# Shaping a Nanobody to the Helical Face of a Carrier Domain Protein

The binder covers a largely helical surface of a carrier domain-containing protein from Micromonosporaceae. Leucine, isoleucine, valine, alanine and tyrosine side chains form a hydrophobic patch there, bordered by polar and charged residues.

Target sequence: MNTVDATRANAESSLEQLVREIGRIPATDTTFGPHSELFDSGYIDSLGIVALTTYIEQQFGVAFTEEQLFDPRFVTVAGIAQIVATGAPSGPHRNRRE

Starting nanobody sequence: EVQLVESGGGLVQAGGSLRLSCAASGSISNILVMGWYRQAPGKQRVVVASITSRGTTYYSNSVKGRFTISRDNAKNTVYLQMNSLKPEDTAVYYCWLLLWSLKSYWGQGTQVTVSS

Predicted complex (target, then binder):
């Protein structure tokens, strides 16, 4: 077991709880899980995005820019948890190459 | 337990202004985000504006430049200043907040009616 896996698992649990709360998803709903698409499915609206990014920044110390909201991993709980666990920034090198 | 009390709604002519308030009371822990939704007759509830614990604001495109959200942290109160009101702003406005405990709360709603 490594620290990244433990951090990812903790983040995944917390983020699922958060998404279920803001999306009004009952604990008994088995169709929602860590790989469920959050935005096109209608689980999370634009205020939900603000809540997610604010929570992630303050709880896990990972700051998001608006550009990072387009990260392909930022569409599921599992993908967001991976971003949190690696602390990996996305974006600025991509802009310099464009 | 947290209660949200909205005030400031009413009837106003197009072009007018209203200021909504939403005060949170009860067993308030740290507030992560507060905001406003609205629901027009026969429509789904949609986001209007939000403000984070750090003061960052978001506005829907339909209200950007006309509405201003603000908060008074000492009073656990969020405000929505609504200027240049249009008939399409007619709706029930709901306050919403999310605590760090990951519990959320809704206000009872306040009616805003903009006449032409």
């Amino acid at each position: 077991m490594n620290t990244v896996d433990a951090t990812r698992a903790n983040a995944e649990s917390s983020l699922e709880q958060l998404v279920r709360e803001i999306g009004r998803i009952p604990a008994t709903d088995t169709t929602f899980g860590p790989h469920s698409e959050l935005f096109d499915s209608g689980y999370i609206d634009s205020l939900g995005i603000v809540a997610l990014t604010t929570y992630i920044e303050q709880q896990f110390g990972v700051a998001f820019t608006e550009e990072q909201l387009f990260d392909p991993r930022f569409v599921t709980v599992a993908g967001i948890a991976q971003i949190v666990a690696t602390g990996a920034p996305s974006g600025p090198h991509r802009n310099r190459r464009e | 337990e947290v209660q949200l009390v909205e005030s400031g709604g009413g009837l106003v002519q197009a072009g007018g202004s209203l200021r909504l308030s939403c005060a949170a009371s009860g067993s308030i822990s740290n507030i992560l985000v507060m905001g406003w939704y609205r629901q027009a007759p026969g429509k789904q509830r949609v986001v209007v504006a939000s403000i984070t614990s750090r003061g960052t604001t978001y506005y829907s495109n339909s209200v950007k430049g006309r509405f201003t959200i603000s908060r008074d942290n000492a009073k656990n109160t969020v405000y929505l200043q609504m200027n240049s009101l249009k008939p399409e702003d007619t709706a029930v406005y709901y306050c919403w907040l999310l605590l760090w405990s990951l519990k959320s709360y809704w206000g009872q709603g306040t009616q805003v009616t903009v006449s032409s």

Residues are numbered sequentially along each chain, without an antibody numbering scheme. All structures and shifts in binding described here are computed predictions, not experimental observations.

At the start, the nanobody's CDR1 loop lies against target Ala51, Thr54 and Tyr55. CDR2 runs from target Ser46 to Gln58, CDR3 covers target Leu18, Glu21 and Ile22, and the framework meets target Asp45 and Leu47. Each candidate is compared with the baseline, the best design up to that point.

## Candidate 1: S53H and S101V

Binder Ser53, in CDR2, hydrogen-bonds to target Gln58, while Ser101, in CDR3, only grazes target Gln17. With both changes, predicted binding is stronger, and this candidate becomes the baseline.

His53 keeps the hydrogen bond and also rests against Gln58, whereas Val101 remains peripheral. The ring's added contact is a plausible source of the gain, although the changes are not tested separately.

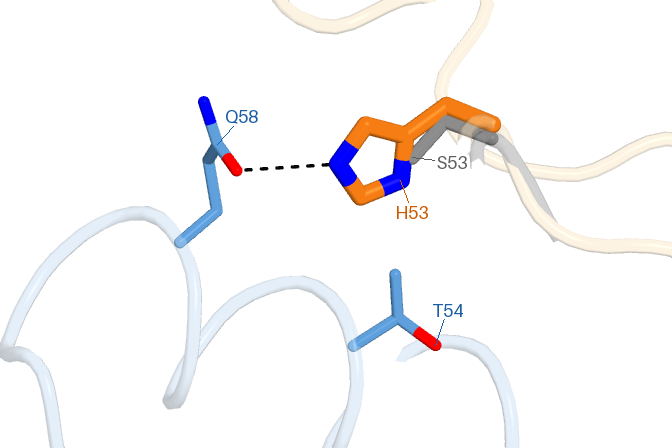
S53H beside target Thr54 and Gln58, with the old side chain in gray, the new one in orange and target residues in blue. These views use one predicted model apiece and draw its polar contacts as dashes; the text counts only contacts that most of the models share.

## Candidate 2: L102W and S104N

In CDR3, Leu102 lies against target Gln17, Leu18 and Tyr55, and Ser104 makes hydrogen bonds, one through the backbone, to target Glu21. The candidate scores far below the baseline and is discarded.

No reliable binding geometry emerges. Tryptophan may be too bulky for the leucine's site, or asparagine may disturb the bonds to Glu21.

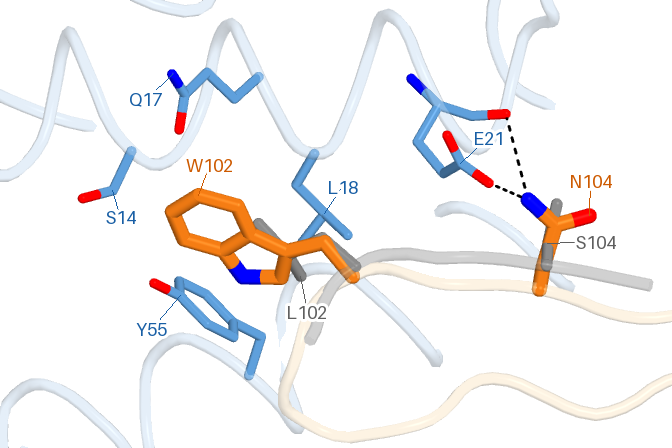
L102W and S104N near target Gln17, Leu18, Glu21 and Tyr55.

## Candidate 3: V101S and K103E

Both CDR3 residues are marginal to the interface: Val101 brushes target Gln17, and Lys103 brushes target Glu21. The pair is predicted to be deleterious, so the baseline stays.

Ser101 has no lasting contact, Glu103 remains at the fringe of Glu21, and binder His53 loses its hydrogen bond to target Gln58. Placing an acid near Glu21 may be unfavorable, but the return to serine could also contribute.

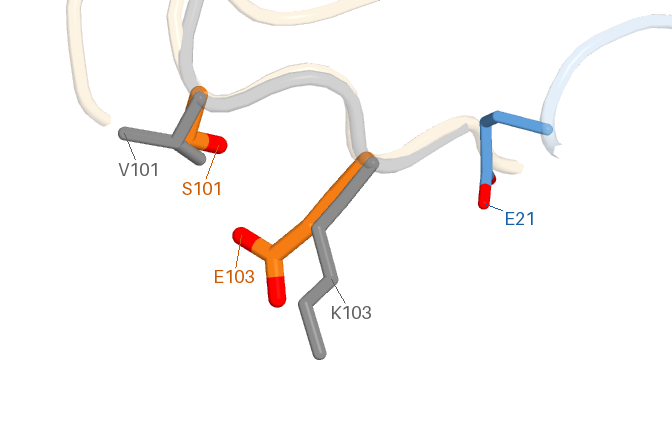
K103E and V101S, shown with target Glu21.

## Candidate 4: V33T and K103N

Val33, in CDR1, nestles against target Val50, Ala51 and Thr54, while Lys103 has only slight contact with target Glu21. Predicted binding is much weaker, and neither change is kept.

The model cannot place this nanobody with confidence. Threonine resembles valine in shape but brings a hydroxyl into largely nonpolar surroundings, a likely cost that cannot be separated from the loss of the lysine.

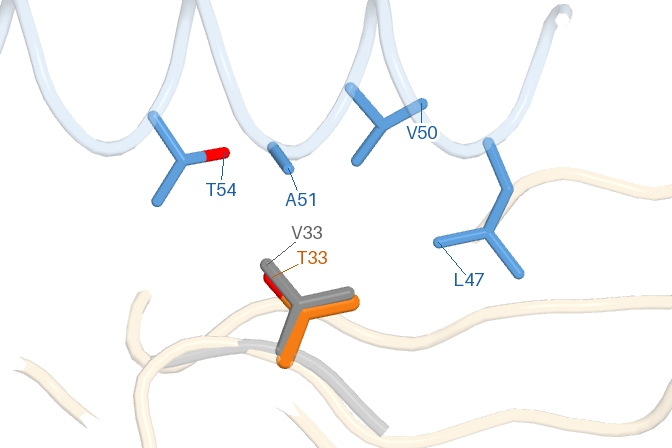
V33T, laid onto the earlier design's pose, with target Leu47, Val50, Ala51 and Thr54.

## Candidate 5: S50R

The small CDR2 residue Ser50 sits against target Leu47. On its own, S50R is predicted to be strongly deleterious and is dropped.

The complex has no dependable pose. A long, charged arginine probably finds neither room nor a suitable partner against this hydrophobic side chain.

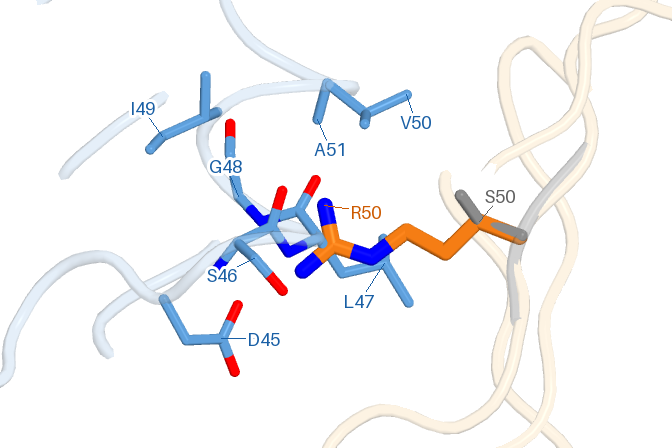
S50R, laid onto the earlier design's pose, beside the target stretch from Asp45 to Ala51.

## Candidate 6: S50G and L102P

Binder Ser50 contacts target Leu47, and binder Leu102 contacts target Gln17, Leu18 and Tyr55. This candidate scores above the baseline and replaces it.

Gly50 hardly meets Leu47, but binder Val33 now reaches that residue, and binder Tyr58 gains a hydrogen bond to target Ser46. Pro102 lies against target Gln17, Leu18 and Glu21. Removing the serine side chain may let the surfaces settle together, and proline may stiffen CDR3; either could account for the gain.

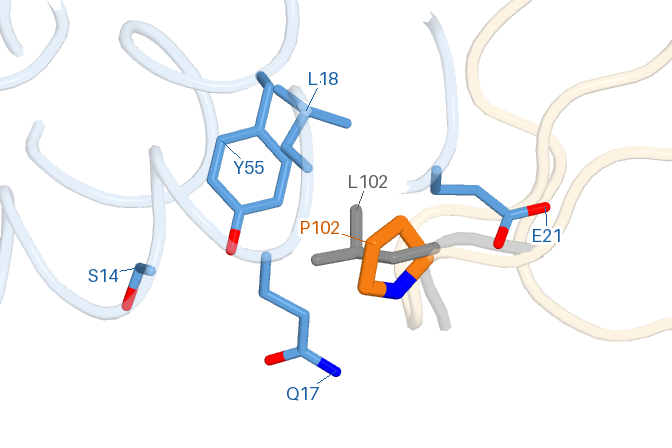
L102P among target Gln17, Leu18, Glu21 and Tyr55.

## Candidate 7: T52I and V101I

Thr52, in CDR2, rests on target Thr54, and Val101 skims target Gln17. The changes are predicted to be neutral and are not carried forward.

Ile52 extends its reach to target Val50, while Ile101 stays peripheral. Binder Tyr58 trades target Val50 for Leu47, and contacts shift around binder Trp96 and Trp100. The added bulk seems to redistribute packing without improving it.

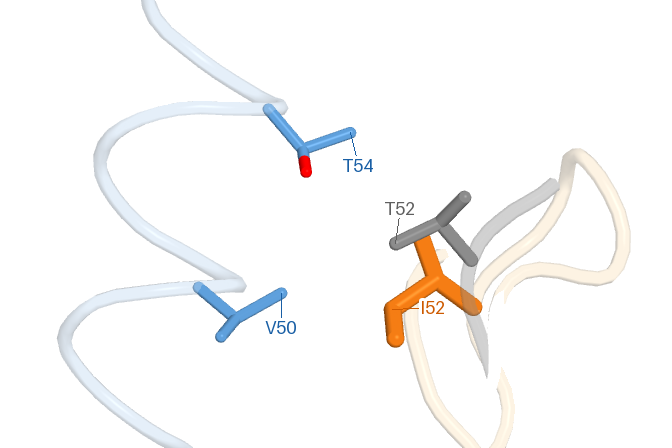
T52I next to target Val50 and Thr54.

## Candidate 8: R54Y and L98M

In this baseline, Arg54 of CDR2 has no persistent partner, and Leu98 of CDR3 leans on target Ile22. Predicted binding is weaker, leaving the baseline in place.

Tyr54 lies against target Gln58 and hydrogen-bonds to it, and Met98 spreads over target Leu18, Glu21 and Ile22. However, binder His53 loses its own bond to Gln58, and binder Trp100 leaves target Gln59. Tyrosine may simply compete with histidine, so new contacts need not bring a net benefit.

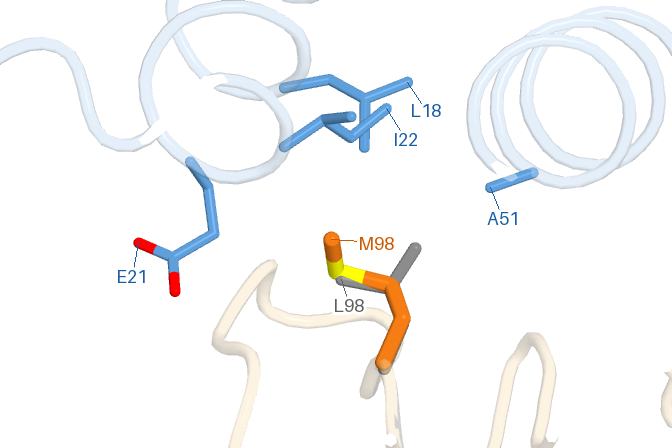
L98M with target Leu18, Glu21, Ile22 and Ala51.

## Candidate 9: W100Q

Trp100, in CDR3, now lies against target Gln59. The single change is predicted to be beneficial and gives a new baseline.

Gln100 makes only glancing contact with target Tyr55, Gln58 and Gln59. Elsewhere, binder Leu32 gains target Gln58, binder Trp96 gains target Ile22, and binder Val33 shifts from target Leu47 to Thr54. A smaller, polar side chain probably suits this glutamine-rich edge and lets other residues seat more closely.

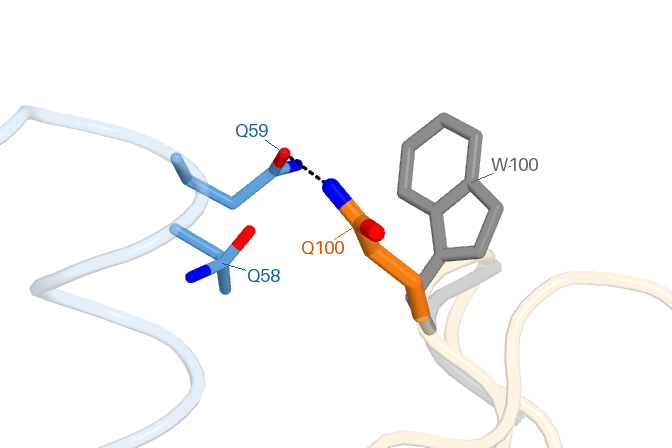
W100Q beside target Gln58 and Gln59.

## Candidate 10: S104E

Binder Ser104 touches target Glu21 and is hydrogen-bonded to it, partly through the backbone. Predicted binding is essentially unchanged, and serine is retained.

Glu104 preserves the backbone bond and forms a salt bridge with target Arg24, while binder Lys103 pairs with Glu21. Yet the new acid also sits close to Glu21, the other hydrogen bond is gone, and binder Trp96 loses target Ile22. Gains and losses appear to cancel.

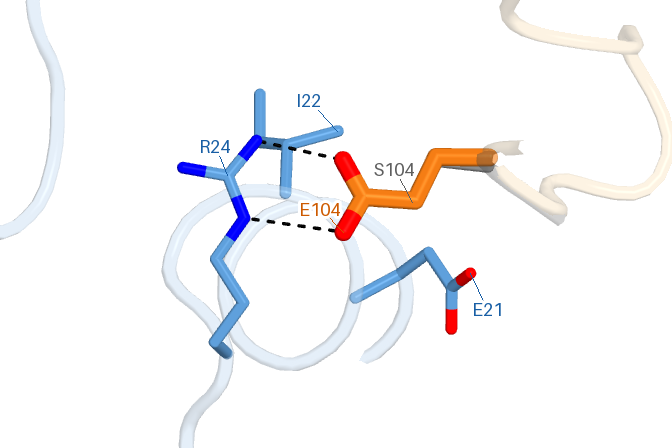
S104E near target Glu21, Ile22 and Arg24.

## Candidate 11: Y58R and L98Q

Tyr58, in CDR2, covers target Ser46 and Val50 and hydrogen-bonds to the serine. Binder Leu98 contacts target Leu18 and Ile22. The candidate scores below the baseline and is set aside.

Arg58 retains only Val50, and Gln98 sits loosely over the hydrophobic patch. The contacts that binder Leu32, Val33 and Trp96 gained with W100Q disappear, though a few others form. Both changes remove well-matched side chains, so either may be responsible.

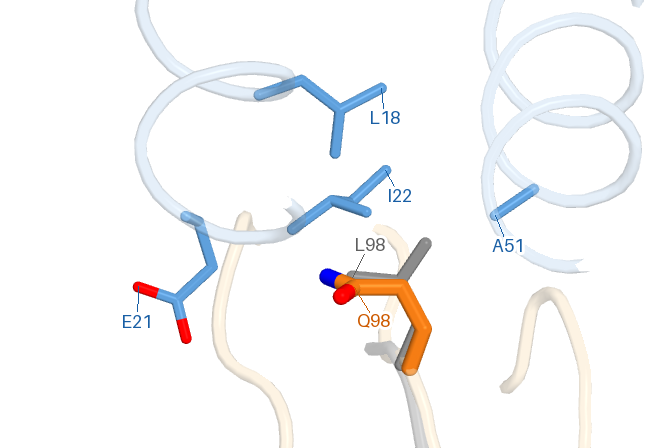
L98Q with target Leu18, Glu21, Ile22 and Ala51.

## Candidate 12: L98E and K103Q

Binder Leu98 sits on target Leu18 and Ile22, with binder Lys103 just reaching target Glu21. Together the changes make predicted binding far weaker, and both are rejected.

Gln103 gains a hydrogen bond to Glu21. Glu98 keeps Ile22 but loses Leu18 and brings its negative charge close to Glu21, while binder Val33 loses target Thr54. An acid on a hydrophobic patch, beside another acid, is the likelier liability.

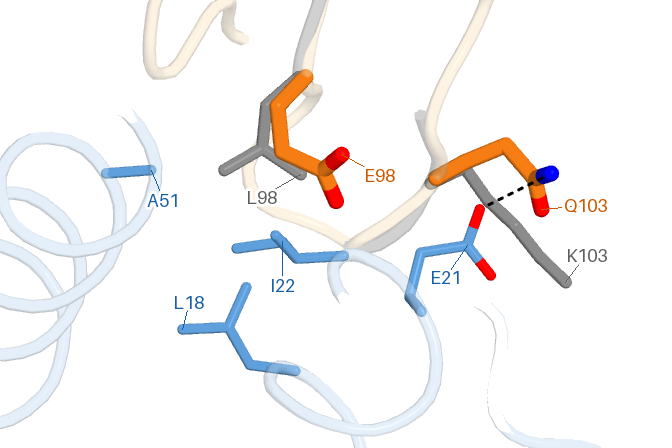
L98E and K103Q near target Leu18, Glu21, Ile22 and Ala51.

## Candidate 13: G35V

Gly35, in CDR1, makes only faint contact with target Leu47. With valine there, the nanobody scores far below the baseline, so glycine stays.

No convincing pose is found. The branched side chain may fill space that Leu47 needs or disturb the nanobody's own packing. Faint contact does not necessarily mean spare room.

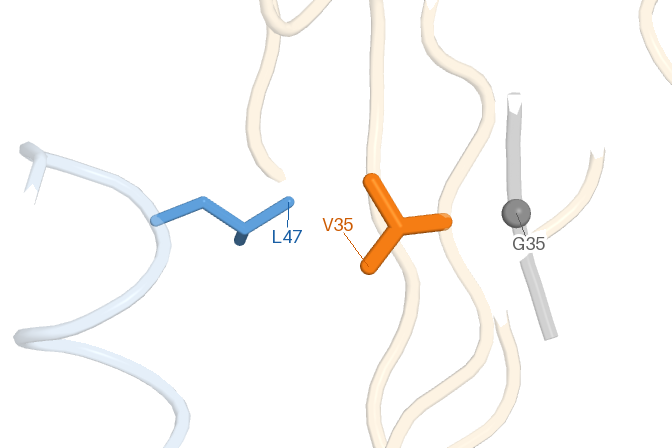
G35V beside target Leu47.

## Candidate 14: I31V and R54S

Ile31, in CDR1, has no consistent target contact, while binder Arg54 forms a salt bridge with target Glu57 in the current baseline. The pair is predicted to be neutral and is not adopted.

Neither new residue engages the target steadily. The lost salt bridge comes and goes among baselines, which suggests that it contributes little.

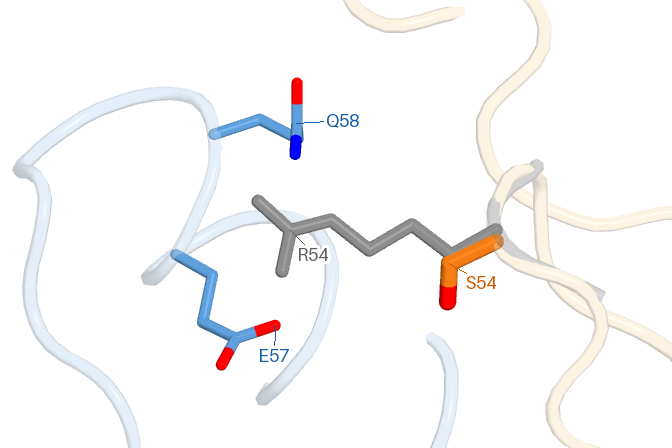
R54S near target Glu57 and Gln58.

## Candidate 15: G50L and Y58R

Binder Gly50 lies at the edge of contact with target Leu47, and binder Tyr58 engages target Ser46 and Val50. Predicted binding is much weaker, and the baseline stands.

Both new side chains press on Leu47, and Arg58 keeps Val50 but loses Ser46. Framework Tyr37 loses its contacts with target Asp45 and Leu47, including its hydrogen bond. Crowding at position 50 would agree with S50R, although Y58R may share the cost.

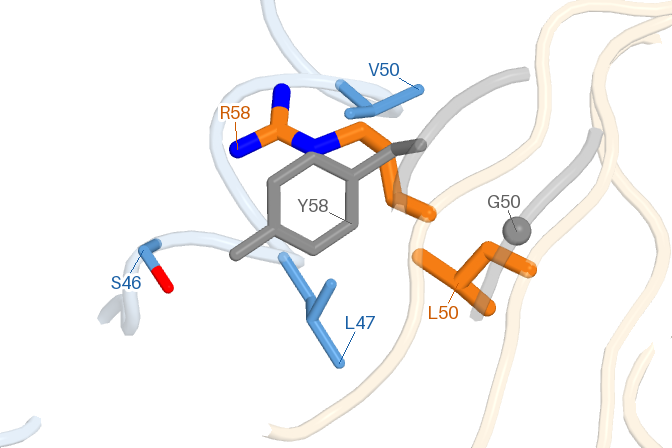
Y58R and G50L around target Ser46, Leu47 and Val50.

## Candidate 16: L32W

Leu32, in CDR1, fits against target Thr54, Tyr55 and Gln58. The change is predicted to be strongly deleterious and is not kept.

Trp32 holds Thr54 and Tyr55 but loses Gln58, and binder Val33 picks up target Leu47. These modest shifts do not explain so large a drop, though the ring may fit the helix poorly.

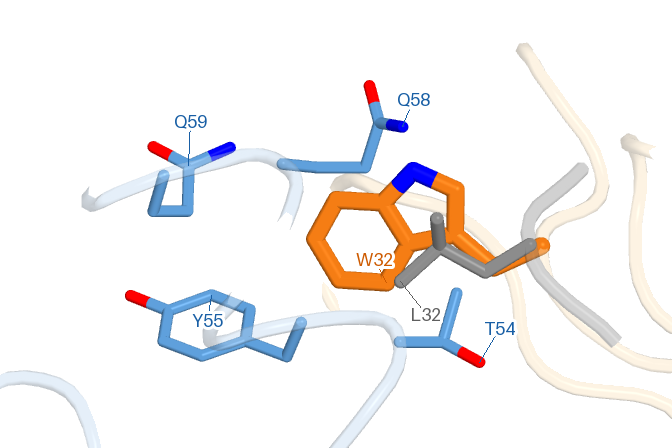
L32W against target Thr54, Tyr55, Gln58 and Gln59.

## What the Target Favors

The best design is candidate 9, which carries S50G, S53H, W100Q, S101V and L102P. It scores far above the starting nanobody, and its interface is modelled with confidence.

Final sequence: EVQLVESGGGLVQAGGSLRLSCAASGSISNILVMGWYRQAPGKQRVVVAGITHRGTTYYSNSVKGRFTISRDNAKNTVYLQMNSLKPEDTAVYYCWLLLQVPKSYWGQGTQVTVSS

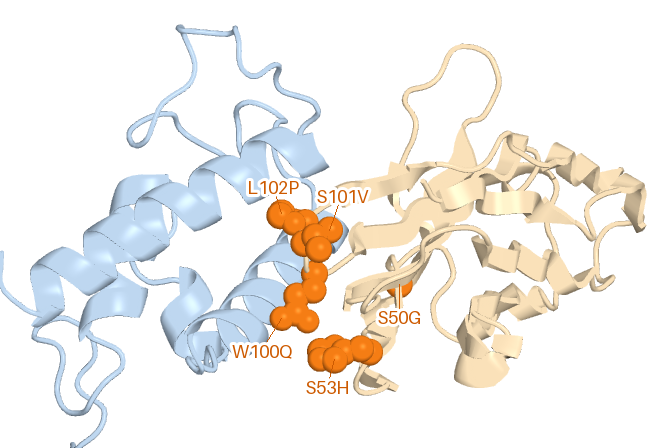
The final complex, with the target in pale blue, the binder in pale orange and side chains that differ from the start as orange spheres.

The predictions favor moderately sized nonpolar residues over the hydrophobic patch: binder Leu32 on target Thr54 and Tyr55, Val33 on target Ala51 and Thr54, Leu98 on target Leu18 and Ile22, and Pro102 on target Leu18 and Tyr55. Target Leu47 is covered by binder Tyr37, Val47 and Trp96, which are never varied, and it appears to need glycine or little more at binder positions 35 and 50.

Around the rim, the favored design hydrogen-bonds binder Tyr37 to target Asp45, Tyr58 to target Ser46, His53 to target Gln58 and Ser104 to target Glu21. Glutamine is preferred to tryptophan at binder position 100, while the salt bridge from binder Arg54 seems dispensable.

The clearest things to avoid are arginine at binder position 50, valine at 35 and tryptophan at 32. Paired changes also argue, less directly, against polar residues at 33 and 98, tryptophan at 102, arginine at 58 and replacing Lys103. Across this surface, the predictions reward a close fit more than larger side chains or added contacts.